User: The target is large ribosomal subunit protein bL21 from Leptospira interrogans: MYAIISVGNRQYKVTQDQEFLTEKTGKNAGESFDAKVLLFAESNNKVHIGQPELKTARVSLKVLEDVKGDKIHGYVYKRRKNYQKAWGHRQQLQKVKVVSLSAV

The starting nanobody is: QWQLVESGGGLVQAGGSLRLSCTASGFPVRGNHVGWYRQTAGNEREWVALILSDGRPAYADSVKGRFTISRDNAKNTVYLQMNSLKPEDTAVYYCTAMVSMPGGILDTYWGQGTPVTVSS

Predicted complex (target, then binder):
């Protein structure tokens, strides 16, 4: 049993109790929220696919902690001193846990 | 670079058949989610059919019993057999793949689209 969810601009394949990193969610550590569900594959042969969102399924995530990501190498190359202050910034990430998945 | 290339679209009479092909480059179709969406002018893309990473097919209700999705891992290709075509099936058909990445992330790829026209 797994789901495909969307959090921020990314999609994830998730199972019960799985922990993973995502972009910041706007929630604090200890808070839970429901993810947008795109697909839900039950352990039997039942598969549910959204058009584009599957609103009958529910995947709940809990924010575990804030995490700073690796240095991003997507910097736009410009020869300016003002933009040097922006370089070296890190992604603001959060570690989340899948606390429940339901096809209903 | 990772690509999906569709082929097999065209003009067909109502009641007729077409077979669409989607060949992947740079990643295997086996073990990934690969399928088809379609789009009419002025509308959002709608899901048509998908083969799950484990090989199970799934279909939108509007095409069940008429369309069959299949996979040939040796040719790295996914097929959509479209039978009993109706004018309502007229659309641009896009191949899509959701490719598994480390950390549970899925990267989504789209083909360029292949137009299908069903005339009465």
């Amino acid at each position: 049993m797994y789901a495909i969810i969307s959090v921020g601009n990314r999609q994830y394949k998730v199972t019960q109790d799985q922990e993973f990193l995502t972009e910041k969610t706007g929630k604090n550590a200890g808070e839970s929220f429901d993810a947008k569900v795109l697909l839900f594959a039950e352990s039997n042969n039942k598969v549910h696919i959204g058009q584009p969102e599957l609103k009958t399924a529910r995947v709940s995530l809990k924010v575990l902690e804030d995490v700073k990501g690796d240095k991003i190498h997507g910097y736009v190359y410009k020869r300016r001193k003002n933009y040097q202050k922006a370089w070296g910034h890190r992604q603001q990430l959060q570690k989340v846990k899948v606390v429940s998945l339901s096809a209903v | 670079q990772w690509q999906l290339v569709e082929s097999g679209g065209g003009l067909v009479q109502a009641g007729g058949s077409l077979r669409l092909s989607c060949t992947a480059s740079g990643f295997p179709v086996r073990g990934n989610h690969v399928g088809w969406y379609r789009q009419t002018a002025g509308n959002e893309r709608e899901w048509v059919a998908l083969i799950l990473s484990d090989g199970r097919p799934a279909y939108a209700d509007s095409v069940k019993g008429r369309f069959t999705i299949s996979r040939d891992n040796a040719k790295n290709t996914v097929y959509l057999q479209m039978n009993s075509l109706k004018p309502e099936d007229t659309a641009v058909y896009y191949c899509t793949a959701m490719v598994s990445m480390p950390g549970g992330i899925l990267d989504t790829y789209w083909g360029q689209g292949t137009p299908v026209t069903v005339s009465s």

Where do they meet?

Advisor: Mostly along the target's strands. With each chain numbered sequentially, the binder's CDR3 pairs with the backbone of target Gln11 and Lys13, CDR1 covers target Tyr2 and Ile4, and CDR2 and framework Trp47 lie against target Val47, Ile49 and Gln51. All structures and binding outcomes here are computed, not measured.

User: What does p.Arg56Phe/p.Ile105Val do to the binder?

Advisor: The pair is predicted to be deleterious. Originally, CDR2 Arg56 hydrogen-bonds to the backbone of target Asn44, and CDR3 Ile105 rests on target Tyr12. This design cannot be placed reliably, and neither replacement can be singled out.

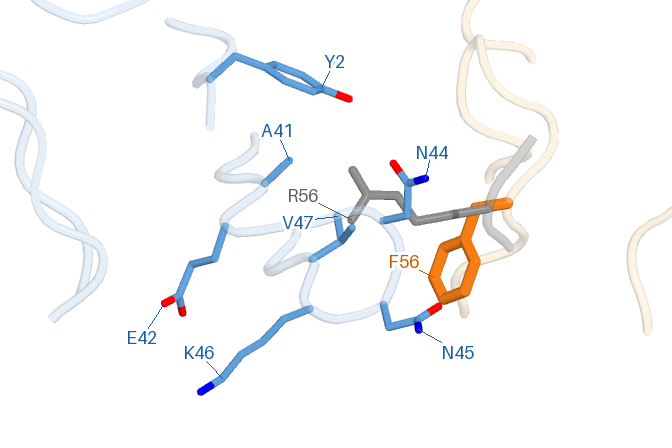
Binder p.Arg56Phe, with the old side chain gray, the new one orange, and target residues, including Asn44 and Asn45, blue. Dashes in these pictures mark polar contacts in a single prediction; the discussion ignores those that don't recur across predictions.

User: And p.Arg56Ser alone?

Advisor: Predicted binding is weaker than for the start. Serine may be too short to reach the target backbone, though there is no trustworthy pose to confirm this.

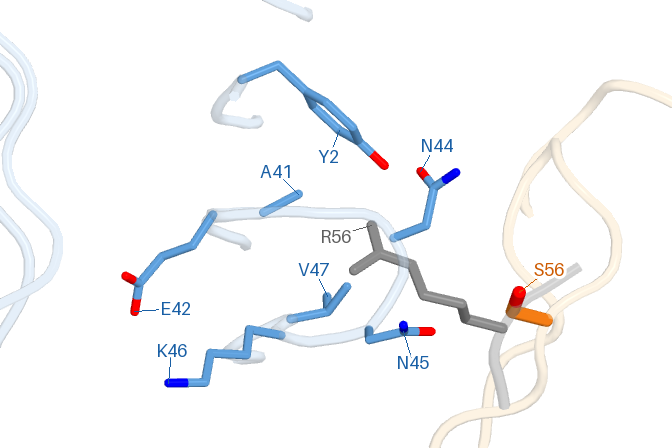
Binder p.Arg56Ser near target Asn44 and Asn45.

User: What about p.Ala58Tyr/p.Leu106Tyr?

Advisor: It comes out behind in the prediction. CDR2 Ala58 only grazes target Ile49, whereas CDR3 Leu106 nestles among target Ile4, Gln11, Tyr12 and Lys13. Tyrosine might crowd that spot, but the new arrangement is uncertain and either replacement could be responsible.

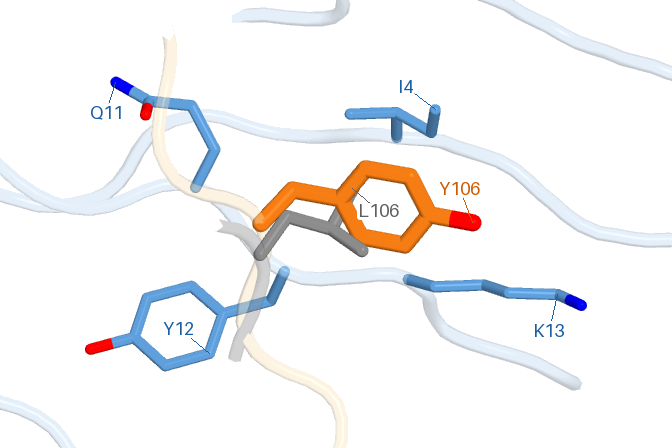
Binder p.Leu106Tyr among target Ile4, Gln11, Tyr12 and Lys13.

User: How does p.Leu50Phe fare?

Advisor: It is predicted to be neutral, so the start remains the best design so far. Either CDR2 side chain lies against target Ile49, and an added hydrogen bond from binder Trp47 to that residue's backbone brings no evident advantage.

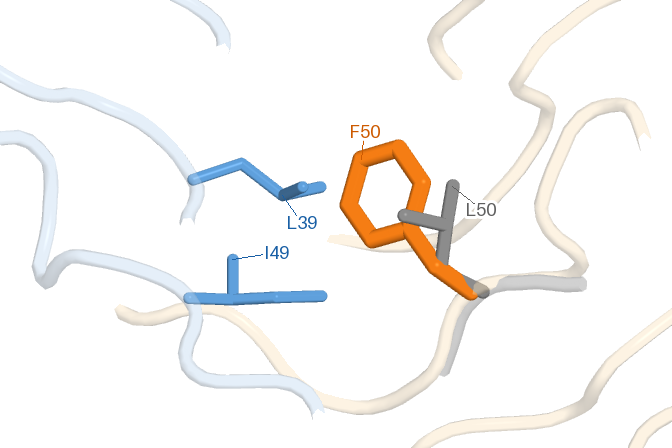
Binder p.Leu50Phe beside target Leu39 and Ile49.

User: And p.His33Phe, in CDR1?

Advisor: This is predicted to be beneficial and becomes the best design so far. Phenylalanine gives up histidine's hydrogen bond to target Tyr2 but still covers Tyr2 and Ile4, suggesting that a nonpolar ring suits this patch. Binder Arg56 also gains a hydrogen bond to the backbone of target Asn45.

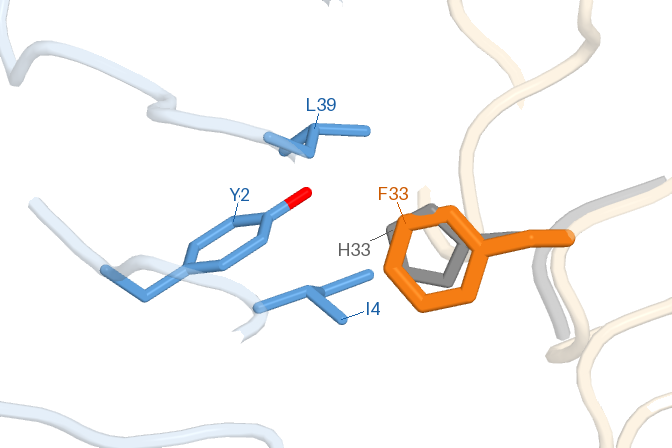
Binder p.His33Phe with target Tyr2, Ile4 and Leu39.

User: What follows from p.Phe33Trp?

Advisor: Predicted binding is about the same, and Phe33 stays. Tryptophan keeps the packing, hydrogen-bonds to target Tyr2 and reaches target Lys13, so additional contacts need not mean a better design.

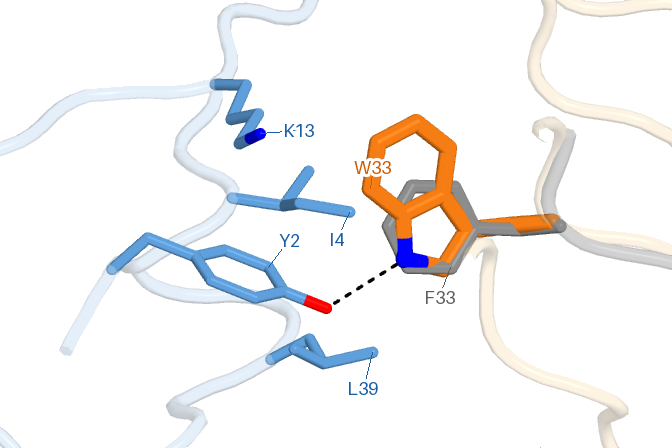
Binder p.Phe33Trp with target Tyr2, Ile4 and Lys13.

User: What about p.Phe33Thr/p.Gly104Met?

Advisor: The combination is computed to be unfavorable. In CDR3, Met104 keeps glycine's backbone hydrogen bond with target Lys13 and adds packing against target Gln18 and Phe20. Thr33, however, loses hold of target Tyr2 and Ile4, which plausibly outweighs those additions.

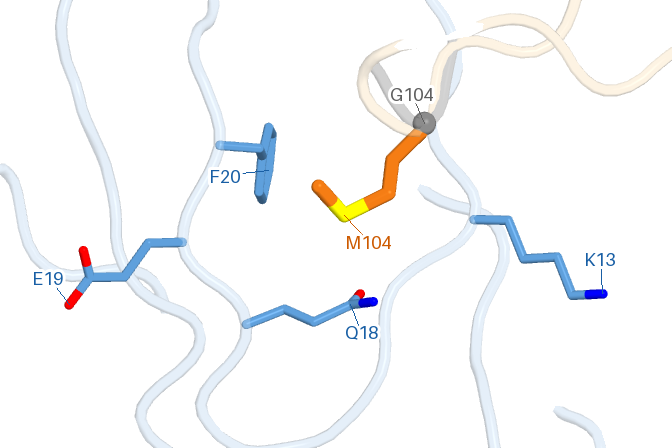
Binder p.Gly104Met near target Lys13, Gln18 and Phe20.

User: And p.Gly104Pro?

Advisor: This design is predicted to bind more tightly, so Pro104 is carried forward with Phe33. Proline preserves the backbone bond with target Lys13 while laying its ring against target Tyr12 and Phe20. It may also stiffen the loop.

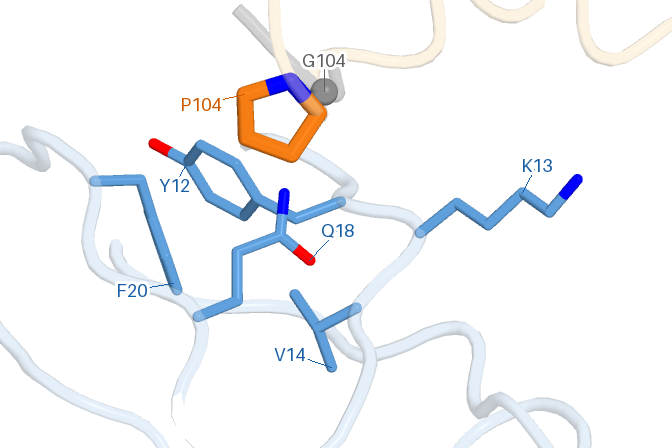
Binder p.Gly104Pro with target Tyr12, Lys13 and Phe20.

User: What does p.Arg56Gln do?

Advisor: It comes out level in the prediction and is not kept. Arginine here leans on target Asn45 and hydrogen-bonds to its backbone and side chain. Glutamine merely brushes target Asn45 and Val47, so those bonds appear dispensable.

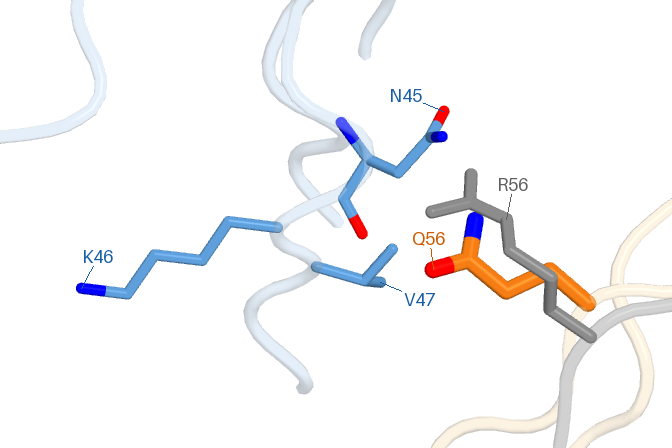
Binder p.Arg56Gln near target Asn45 and Val47.

User: How about p.Met101Glu?

Advisor: The design is predicted to bind more weakly. Neither residue at this CDR3 position touches the target consistently, so the contacts do not explain the result.

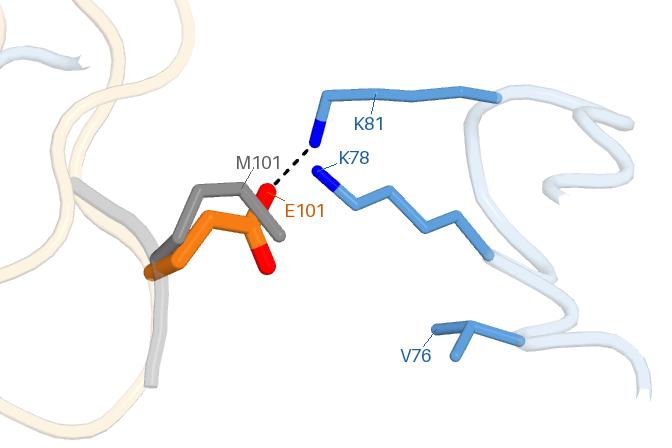
Binder p.Met101Glu with target Val76, Lys78 and Lys81.

User: And p.Thr108Asp?

Advisor: That replacement is predicted to be deleterious. CDR3 Thr108 hydrogen-bonds to target Gln11, which aspartate hardly contacts, perhaps because it lacks threonine's donor hydroxyl. Binder Arg56 also loses contacts with target Asn45.

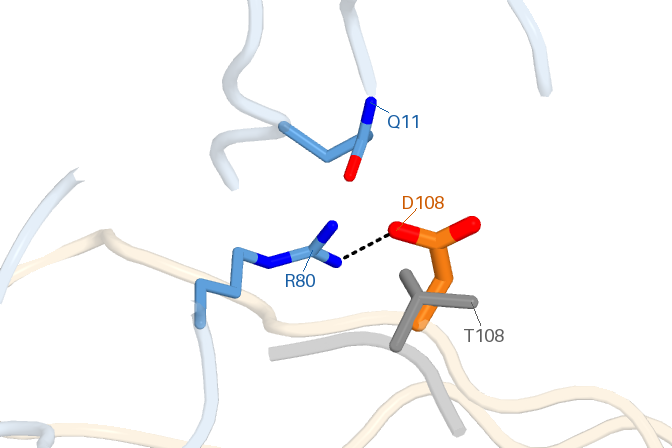
Binder p.Thr108Asp with target Gln11 and Arg80.

User: What happens with p.Phe33Leu/p.Tyr109Ile?

Advisor: Predicted binding is weaker. In the best design so far, Phe33 spans target Tyr2, Ile4, Lys13 and Leu39, while leucine only skims Ile4 and Leu39. Neither residue at CDR3 position 109 makes lasting contact, though an indirect effect remains possible.

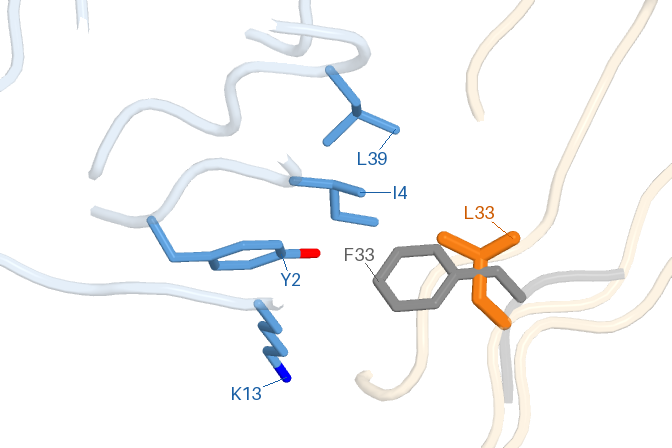
Binder p.Phe33Leu with target Tyr2, Ile4, Lys13 and Leu39.

User: What about p.Arg56Ser on the present background?

Advisor: Here it is predicted to be neutral, and Arg56 stays. Serine gives up arginine's contacts with target Asn45. The same replacement sets the starting design back, so Phe33 and Pro104 may make the interface less reliant on this position.

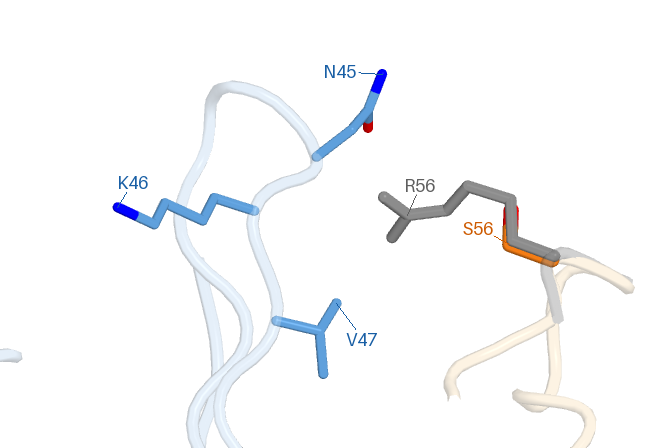
Binder p.Arg56Ser near target Asn45, Lys46 and Val47.

User: And p.Leu52Phe?

Advisor: It is computed to be strongly unfavorable. CDR2 Leu52 sits against target Val47, and phenylalanine additionally reaches target Leu39 and Ile49. Yet binder Phe33 loses target Lys13, and binder Arg56 loses some contact with target Asn45, suggesting that the bulkier ring disturbs the surrounding fit.

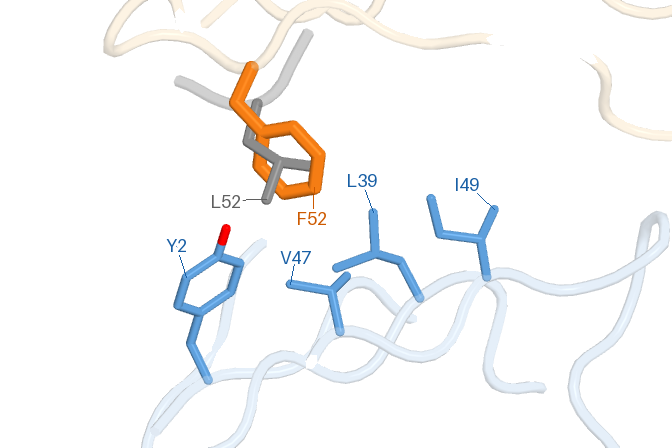
Binder p.Leu52Phe among target Leu39, Val47 and Ile49.

User: How does p.Phe33Trp/p.Leu52Tyr fare?

Advisor: It comes out far behind in the prediction. No dependable pose shows what becomes of the packing at either position. Since Trp33 alone is tolerated on an earlier background, an aromatic ring at binder position 52 is the likelier cause.

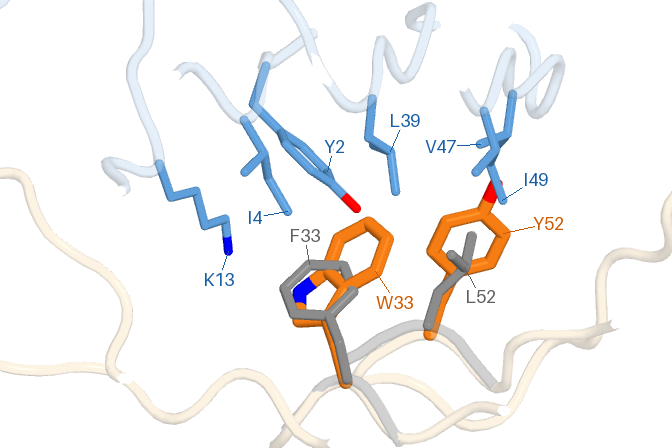
Binder p.Phe33Trp/p.Leu52Tyr laid onto the earlier design's pose, with target Tyr2, Ile4, Leu39 and Val47.

User: What about p.Asp107Tyr?

Advisor: It is computed to be unfavorable. CDR3 Asp107 has no persistent contact, tyrosine just grazes target Arg10, and binder Arg56 loses a hydrogen bond to target Asn45. Removing a negative charge near Arg10 may cost some attraction.

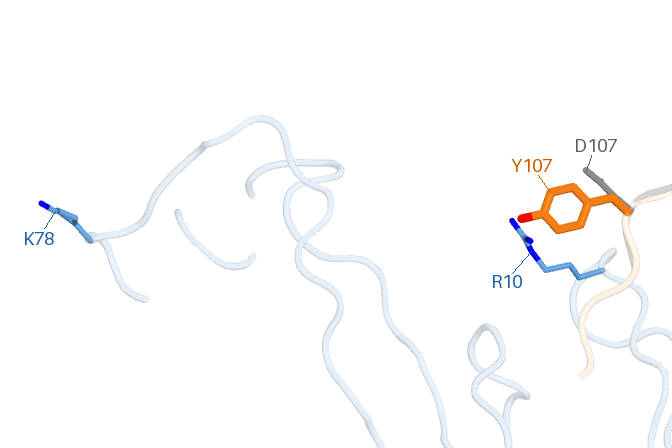
Binder p.Asp107Tyr with target Arg10 and Lys78.

User: And p.Phe33Leu by itself?

Advisor: This design is predicted to bind more weakly, even with binder Tyr109 intact. Leucine again lets go of target Tyr2 and Lys13 and scarcely meets Ile4 and Leu39. Hydrophobicity alone seems insufficient without a broad ring.

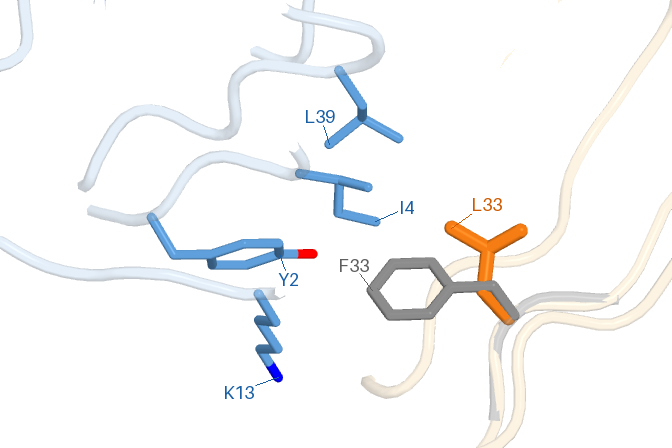
Binder p.Phe33Leu beside target Tyr2, Ile4, Lys13 and Leu39.

User: What does p.Ser53Asp/p.Met98Trp do?

Advisor: Predicted binding is stronger, and both replacements are kept. CDR2 Ser53 only brushes target Tyr2 and Lys13, whereas aspartate forms a salt bridge with Lys13. In CDR3, Met98 contacts target Ile4, and tryptophan extends that coverage to target Leu38 and Leu39. Charge pairing and fuller hydrophobic packing could both help, but neither is tested alone.

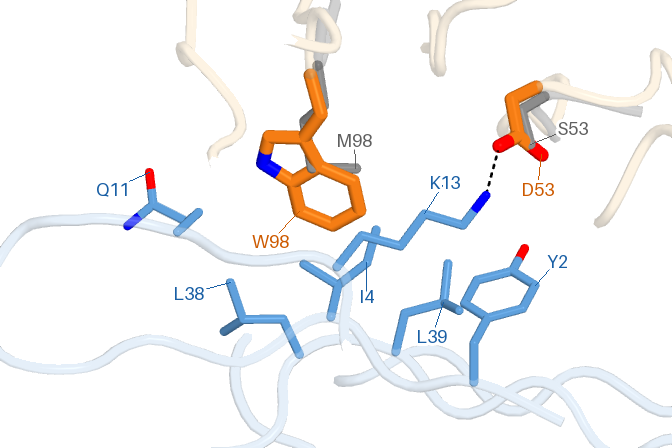
Binder p.Ser53Asp/p.Met98Trp with target Ile4, Lys13, Leu38 and Leu39.

User: Which design is best overall?

Advisor: The one carrying p.His33Phe/p.Ser53Asp/p.Met98Trp/p.Gly104Pro, which comes out far ahead of the start in the prediction and has a confidently modelled interface.

Its sequence is: QWQLVESGGGLVQAGGSLRLSCTASGFPVRGNFVGWYRQTAGNEREWVALILDDGRPAYADSVKGRFTISRDNAKNTVYLQMNSLKPEDTAVYYCTAWVSMPGPILDTYWGQGTPVTVSS

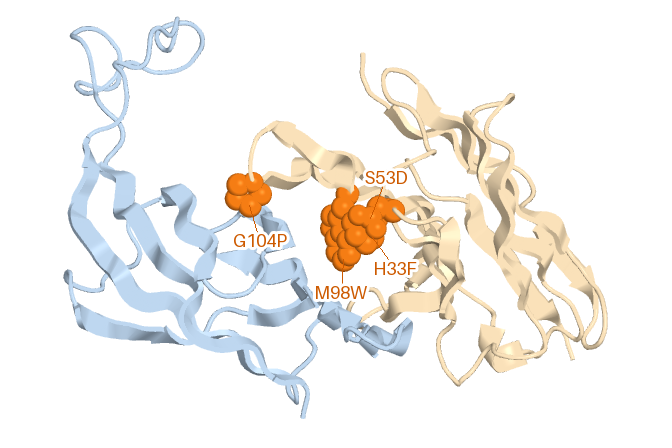
The whole final complex, with the target pale blue, the binder pale orange, and side chains differing from the start as orange spheres.

User: So what does this target want from a binder?

Advisor: The predictions favor aromatic cover for target Tyr2, Ile4, Leu38 and Leu39: phenylalanine or tryptophan at binder position 33, and Trp98, assessed only together with Asp53 opposite target Lys13. They also favor CDR3 backbone pairing with the target strand, with Pro104 against target Tyr12 and Phe20, flanked by nonpolar Ile105 and Leu106. Binder Thr108 offers a hydroxyl to target Gln11, and Asp107 forms a salt bridge with target Arg10 in the final model.

Over target Val47 and Ile49, the favored design keeps binder Trp47, Leu50 and Leu52. Position 50 tolerates phenylalanine, and position 56 accepts smaller polar residues once Phe33 and Pro104 are present. The predictions argue most strongly against aromatic bulk at binder position 52, and also against leucine at 33, glutamate at 101, tyrosine at 107 and aspartate at 108.